# Minibinder substitutions against an ArsR family regulator

This site on an ArsR family transcriptional regulator from Sulfolobaceae poses a mixed chemical problem: a binder has to cover leucines and isoleucines while accommodating the charged side chains and chain ends around them. All structures and outcomes here are computed, and none comes from a binding measurement.

Target sequence: MTAKELLNPSILKILYILFKEGEINISKLAKETKLNYSTLLKYIEILEQKKLIEVIRGDRSKIIRLNYANPKVIILKNLFEELEDI

Starting minibinder, 91 residues: MLEKLLKKFLRAAKEGDEKEAFKAMKEIVKEMKKEVGLDDEIEEKIYRILVLIYSLVKLFDGPTEEDIDELAEVLTKIFEKIIKKIKKRKQ

Predicted starting complex, target first:
């Protein structure tokens, strides 16, 4: 993932919602981002491939959360916290 | 202009030039002070935000020059929103 892809408004919105919610099912994430399902799936695949998120796949649902084992995610968390506090 | 300074900062970050990145950070803060008053606590938070952005640029695959232009546009909107938020507090 390039820095451009990370700073894409839709990707930032996904990451910010995950930061705020902790974890969320994909249907609710689509509603909150206002993205159509196919577009959201493309971004989820990118974010998962880059290890920024985890996707927990159940029988009927996908649960999405930030991958806090990744140092890039820790830096993103700190950035989101500073942006909220300022 | 804020966007030009953000491009300068992002290029320095891409190249790992900490001295030039910090110089650009000071210029960004100075430019923001033309728009809104910054107390010491807010100014320090802006520097922390810029350091975090520097770290993200360093950790992701190196951006192209085209990426720098697009990143600068996104960051300009973020910093304009920060300025607006600071102005709203001072009303």
């Amino acid at each position: 993932m390039t820095a451009k892809e990370l700073l894409n408004p839709s990707i930032l919105k996904i990451l910010y919602i995950l930061f705020k919610e902790g974890e969320i099912n994909i249907s609710k994430l689509a509603k909150e981002t206002k993205l159509n399902y196919s577009t959201l799936l493309k971004y989820i695949e990118i974010l998962e491939q880059k290890k920024l998120i985890e996707v927990i796949r159940g029988d009927r649902s996908k649960i999405i959360r930030l991958n806090y084992a990744n140092p890039k995610v820790i830096i993103l968390k700190n950035l989101f916290e500073e942006l909220e506090d300022i | 202009m804020l966007e030009k300074l953000l491009k300068k900062f992002l290029r320095a970050a891409k190249e790992g030039d900490e001295k030039e990145a910090f110089k650009a950070m000071k210029e960004i803060v100075k430019e923001m002070k033309k728009e809104v008053g910054l107390d010491d606590e807010i100014e320090e938070k802006i520097y922390r935000i810029l350091v975090l952005i520097y770290s993200l640029v360093k950790l992701f695959d190196g951006p192209t020059e085209e990426d720098i232009d697009e990143l600068a546009e996104v960051l300009t909107k973020i910093f304009e929103k920060i300025i607006k938020k600071i102005k709203k507090r001072k009303q």

At the start, binder helix 3 lies along the target from Lys72 to Ile86. The following loop and the beginning of helix 4 meet the target's N-terminal helix, and the far end of helix 4 reaches target Ile86. Each mutant is made from the current lead, initially the starting design.

## F60W/L75F

The sequence containing F60W/L75F is predicted to bind about as tightly as the start. In the binder's loop, Trp60 keeps target Leu6 but trades target Leu52 and Lys72 for Ala3 and Leu7, apparently an even exchange. Binder position 75 makes no lasting contact with either side chain. Neither substitution is kept.

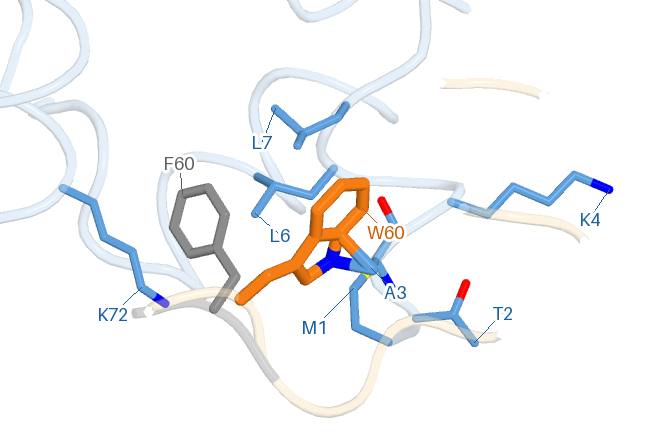
F60W, with the old side chain gray, the new one orange, and target residues including Ala3, Leu6 and Leu7 blue. The close-ups each come from a single predicted structure, whose polar contacts are dashed; some don't hold up in repeat predictions, and the text doesn't count them.

## I42T/G62N

The I42T/G62N variant is a keeper, predicted to bind better, and becomes the current lead. Binder Thr42 still rests against target Ile86, and Asn62 only grazes target Thr2. Nearby, binder Phe60 gains target Met1 and Thr2, and binder Asp61 forms a backbone-to-backbone hydrogen bond with Met1. A better-seated loop may explain the gain, though neither substitution can take sole credit.

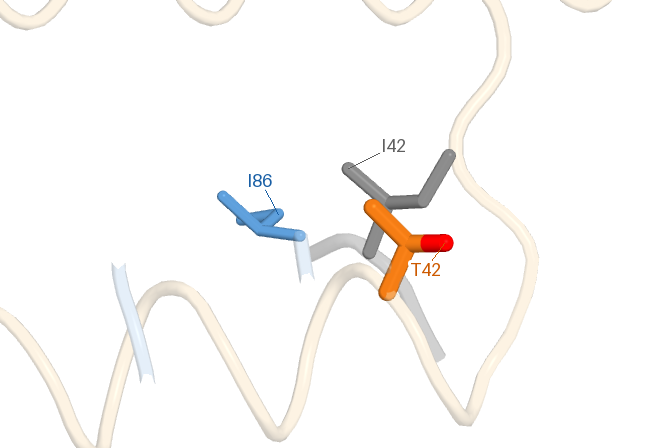
I42T beside target Ile86.

## R48A/I49V

Should R48A/I49V be made, recognition of the target is expected to deteriorate sharply. In the current lead, Arg48 forms a salt bridge with target Glu82, and Ile49 contacts target Glu82, Leu83 and Ile86. The mutant cannot be placed reliably, so blaming the lost charge and nonpolar bulk is an inference. It is discarded.

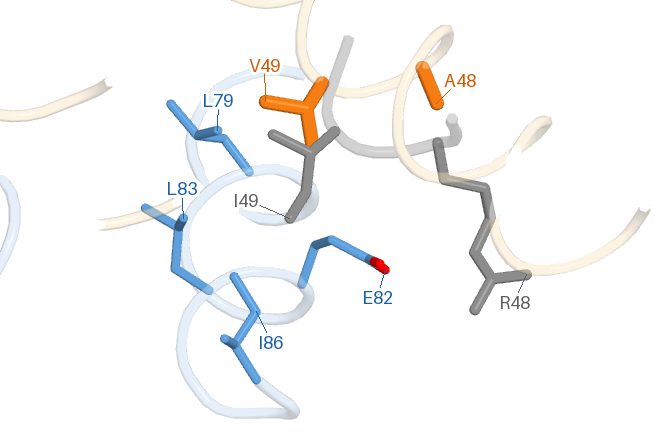
R48A/I49V with target Leu79, Glu82, Leu83 and Ile86.

## N62F/R89Q

Under N62F/R89Q, the predicted interaction is essentially unaffected. Binder Phe62 settles against target Ala3, while Gln89 gives up the arginine's hydrogen bond to the backbone of target Ile86. Gain and loss may cancel, or both may be minor. The current lead stays.

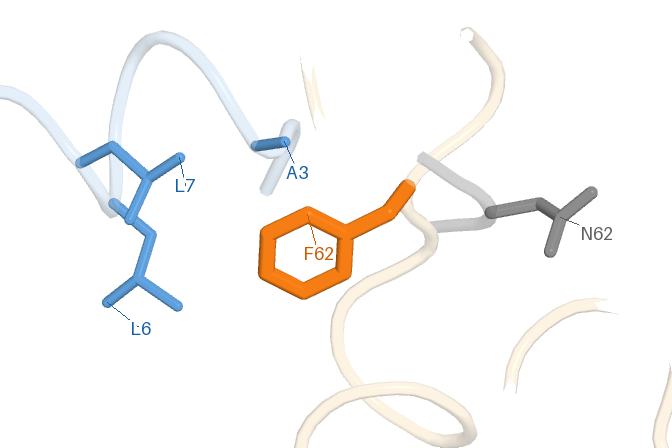
N62F with target Ala3, Leu6 and Leu7, the old binder overlaid on the new pose.

## F60Q/V74G

When F60Q/V74G is modeled, the complex is destabilized. Binder Gln60 hydrogen-bonds to the backbone of target Ala3 but gives up the ring's broad packing, including target Met1 and Leu6. Binder Gly74 has no side chain to reach target Leu7, and Asp61 lets go of target Met1. The new polar bond probably cannot repay these losses, and the pair is dropped.

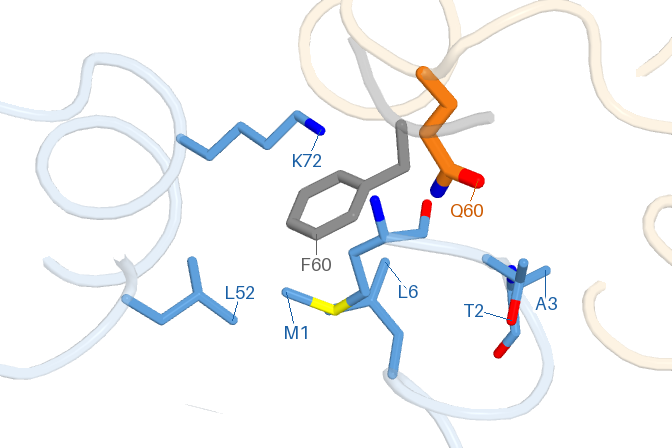
F60Q with target Met1, Ala3, Leu6 and Lys72.

## E70S/L71F

After E70S/L71F, the binder is expected to bind more loosely. Its Ser70 cannot keep the salt bridge to target Lys4, and its Phe71 touches only target Leu7, where leucine also reaches Ala3 and Lys4. The missing charge or the rigid ring could be responsible. Neither is carried forward.

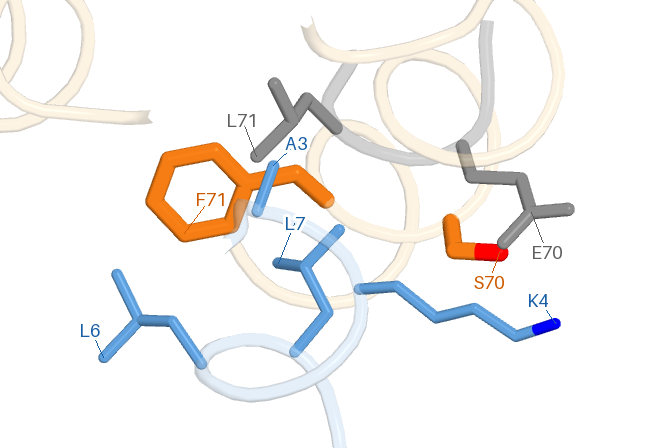
E70S/L71F with target Ala3, Lys4, Leu6 and Leu7.

## K45E/D61Q

The sequence containing K45E/D61Q is predicted to bind far more loosely and is set aside. In the current lead, Lys45 lies against target Ile86 and Asp61 hydrogen-bonds to target Met1. No dependable arrangement emerges for the mutant. Repulsion between the new glutamate and the target's acidic C-terminal stretch is plausible, as is a disturbed binder loop.

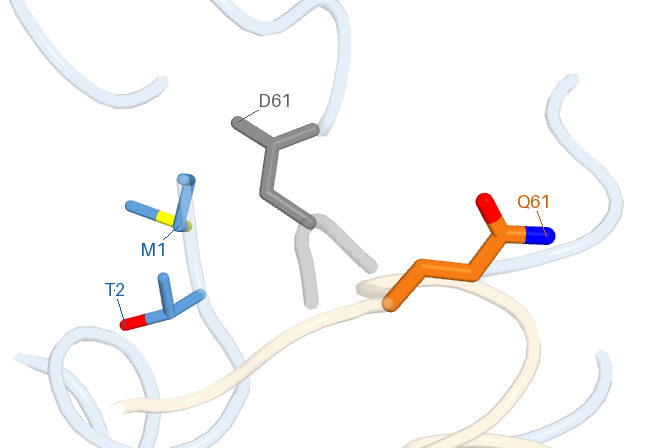
D61Q with target Met1 and Thr2, the mutant overlaid on the earlier design's pose.

## L52A/L59K

The L52A/L59K variant is one to drop, with weaker predicted binding. Binder Ala52 keeps target Leu79 but no longer reaches Asn78. Binder Lys59 retains the contacts with target Lys72 and Ile75, yet brings a positive charge near that lysine. Thinner packing and repulsion may both contribute.

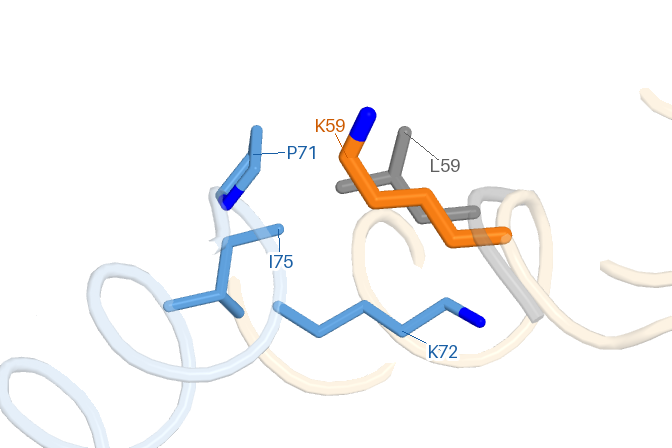
L59K with target Pro71, Lys72 and Ile75.

## K85Q/R89M

Should K85Q/R89M be made, recognition is predicted to deteriorate. Binder Lys85 and Arg89 hydrogen-bond to the target backbone at Glu84 and Ile86, respectively. Gln85 merely brushes Ile86 and Met89 finds no regular partner, which probably loosens the hold on the target's tail. Both basic residues stay.

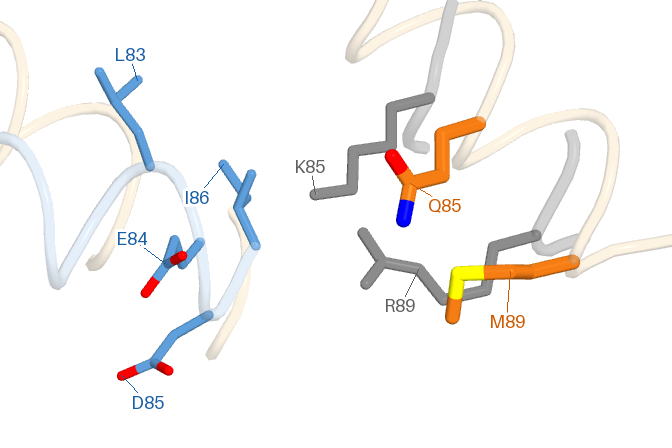
K85Q/R89M with target Leu83 through Ile86.

## S55M/L56F

Under S55M/L56F, the modeled interaction is disfavored. Binder Met55 contacts target Ile75 just as serine does, while Phe56 keeps target Leu6 and Ile75 but loses Leu76. The extra bulk may displace the binder's loop, since Phe60 leaves target Met1 and Thr2. The current lead is unchanged.

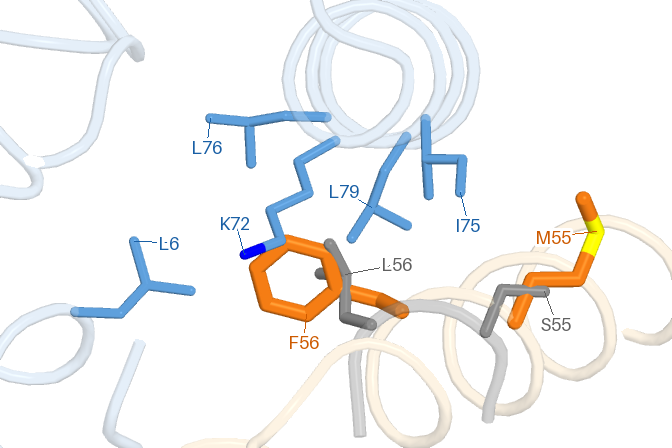
S55M/L56F with target Leu6, Ile75 and Leu76.

## T42D/E70Q

When T42D/E70Q is modeled, the complex is less stable, so the pair is rejected. Binder Asp42 has little contact left with target Ile86 and adds negative charge near an acidic tail. Neutral Gln70 loses the binder's salt bridge from that position to target Lys4. This echoes E70S, but neither mutant isolates position 70.

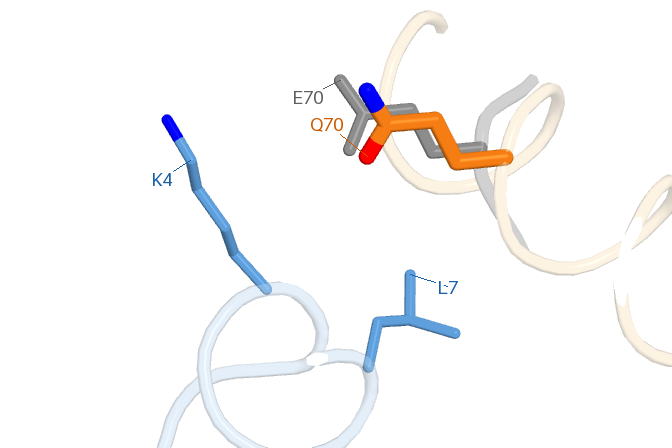
E70Q with target Lys4 and Leu7.

## K45F/R48N

After K45F/R48N, the binder is expected to bind much more loosely, and the current lead stands. The substitutions remove two positive side chains that face target Ile86 and Glu82, including the salt-bridging arginine. Lost charge complementarity is a reasonable guess, but the mutant's placement is too uncertain to show new contacts.

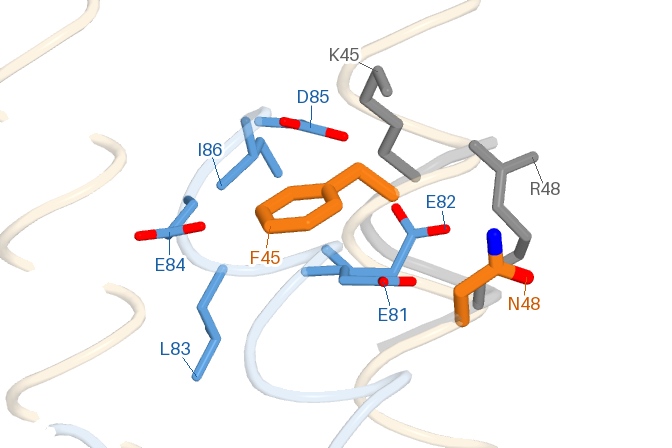
K45F/R48N with target Glu81 through Ile86, the mutant overlaid on the earlier design's pose.

## P63V/V74K

The sequence containing P63V/V74K is predicted to bind more tightly and becomes the current lead. Binder position 63 has no persistent target contact before or after. Binder Lys74 lies against target Leu7 as valine does, presumably through its hydrocarbon stem. Elsewhere, binder Phe60 and Asp67 gain target Ala3, and Ile53 regains target Leu79, while some other contacts lapse. These shifts do not clearly explain the gain.

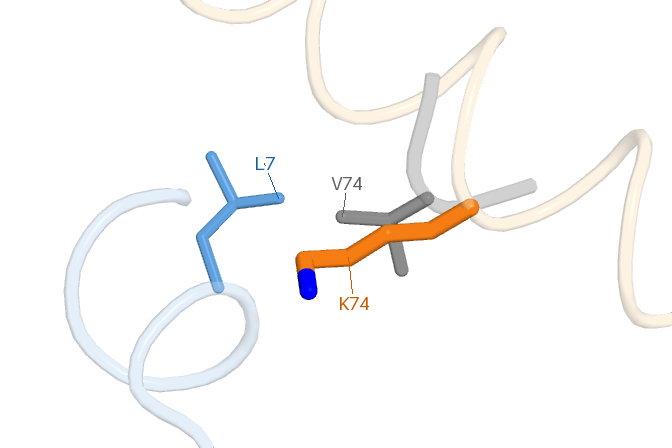
V74K beside target Leu7.

## D61P/L71F

The D61P/L71F variant is dropped, as it is computed to bind worse. Proline lacks a backbone NH and restricts loop shape, and binder Pro61 loses the hydrogen bonding to target Met1. Binder Phe71 keeps target Leu7, but Asp67 loses its salt bridge to target Lys4. Either substitution could carry the cost.

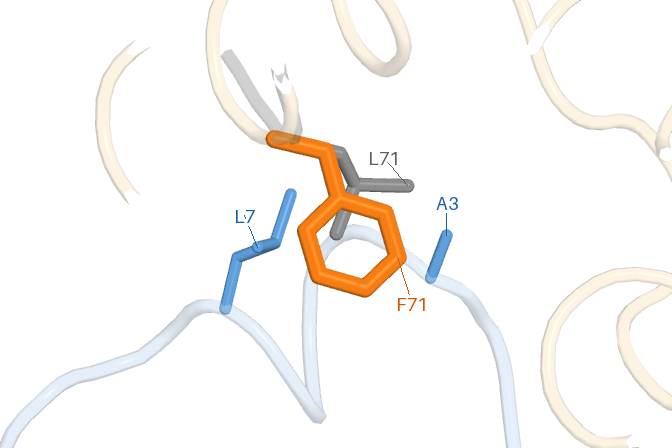
L71F with target Ala3 and Leu7.

## F60L/L71M

Should F60L/L71M be made, recognition is predicted to improve, and this mutant becomes the current lead. Binder Leu60 keeps target Met1, Ala3 and Leu6, giving up Thr2, and Met71 stays on target Leu7. Binder Asp61 adds packing against target Met1, and Lys85 gains a hydrogen bond to the backbone of target Ile86. The two nonaromatic side chains may fit the target's N-terminal helix more easily.

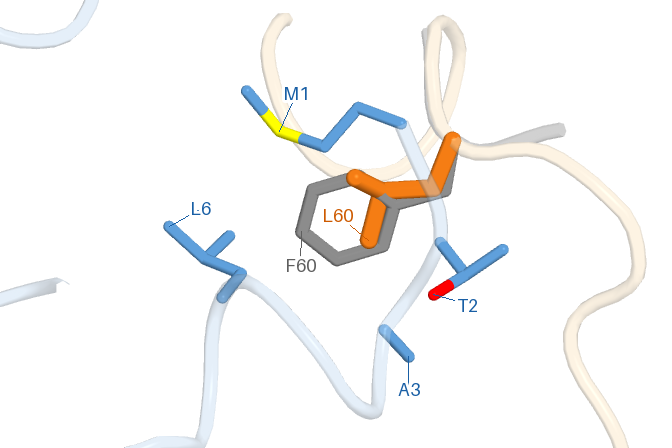
F60L with target Met1, Thr2, Ala3 and Leu6.

## R48K/L60Q

Under R48K/L60Q, the predicted interaction is strongly disfavored. Binder Lys48 still touches target Glu82 but forms no salt bridge, suggesting that charge alone does not replace arginine's reach and geometry. Binder Gln60 retains only target Ala3, and Asp61 loses target Met1. Two separate patches suffer together, and neither substitution is kept.

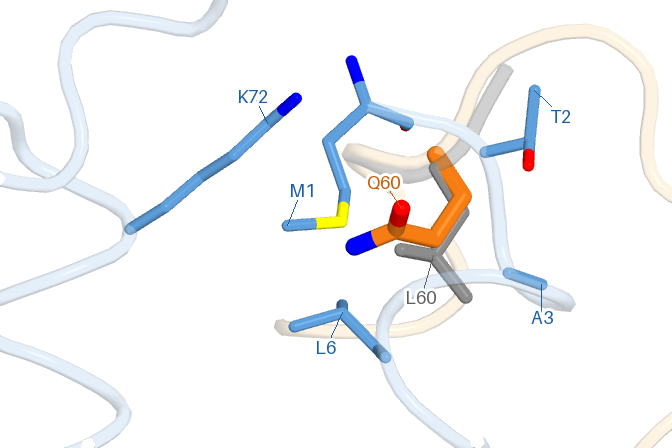
L60Q with target Met1, Ala3 and Leu6.

## The resulting design

The best design carries I42T/F60L/G62N/P63V/L71M/V74K. It is predicted to bind far better than the start, and its interface is modeled with confidence.

Final sequence: MLEKLLKKFLRAAKEGDEKEAFKAMKEIVKEMKKEVGLDDETEEKIYRILVLIYSLVKLLDNVTEEDIDEMAEKLTKIFEKIIKKIKKRKQ

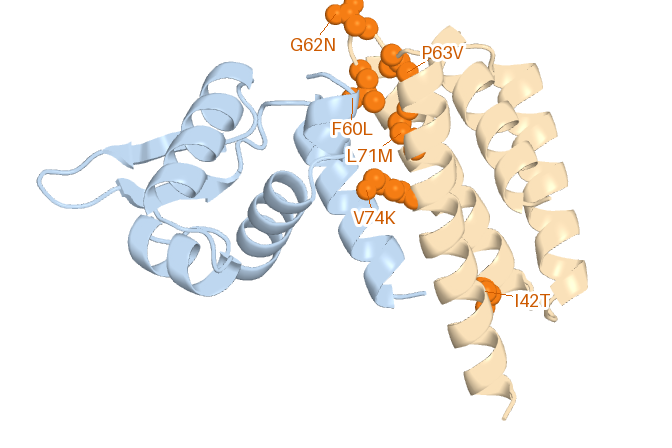
The whole final complex, with the target pale blue, the binder pale orange and side chains that differ from the start as orange spheres.

## What this target wants from a binder

The predictions favor an aliphatic face on helix 3, where binder Ile49, Leu52, Ile53 and Leu56 cover target Ile75, Leu76, Leu79 and Leu83. Around the acidic tail they favor long, positive binder side chains: Arg48 pairs with target Glu82, Lys45 lies against target Ile86, and Lys85 and Arg89 bond to that residue's backbone, although Arg89 appears more replaceable.

At the target's N-terminus, they favor a hydrophobic binder residue such as leucine at 60, with Asp61 hydrogen-bonded to target Met1. Target Leu7 is covered by the flexible side chains of binder Glu70, Met71 and Lys74. Target Lys4 seems to want an acidic partner, which is binder Glu70 at the start and Asp67 at the end.

Because every substitution comes paired, individual blame remains tentative. The predictions argue most against replacing binder Arg48 or Lys45. They also discourage glutamine at 60, phenylalanine at 71, replacing Asp61 or Glu70, and either trimming or overfilling the nonpolar face of helix 3.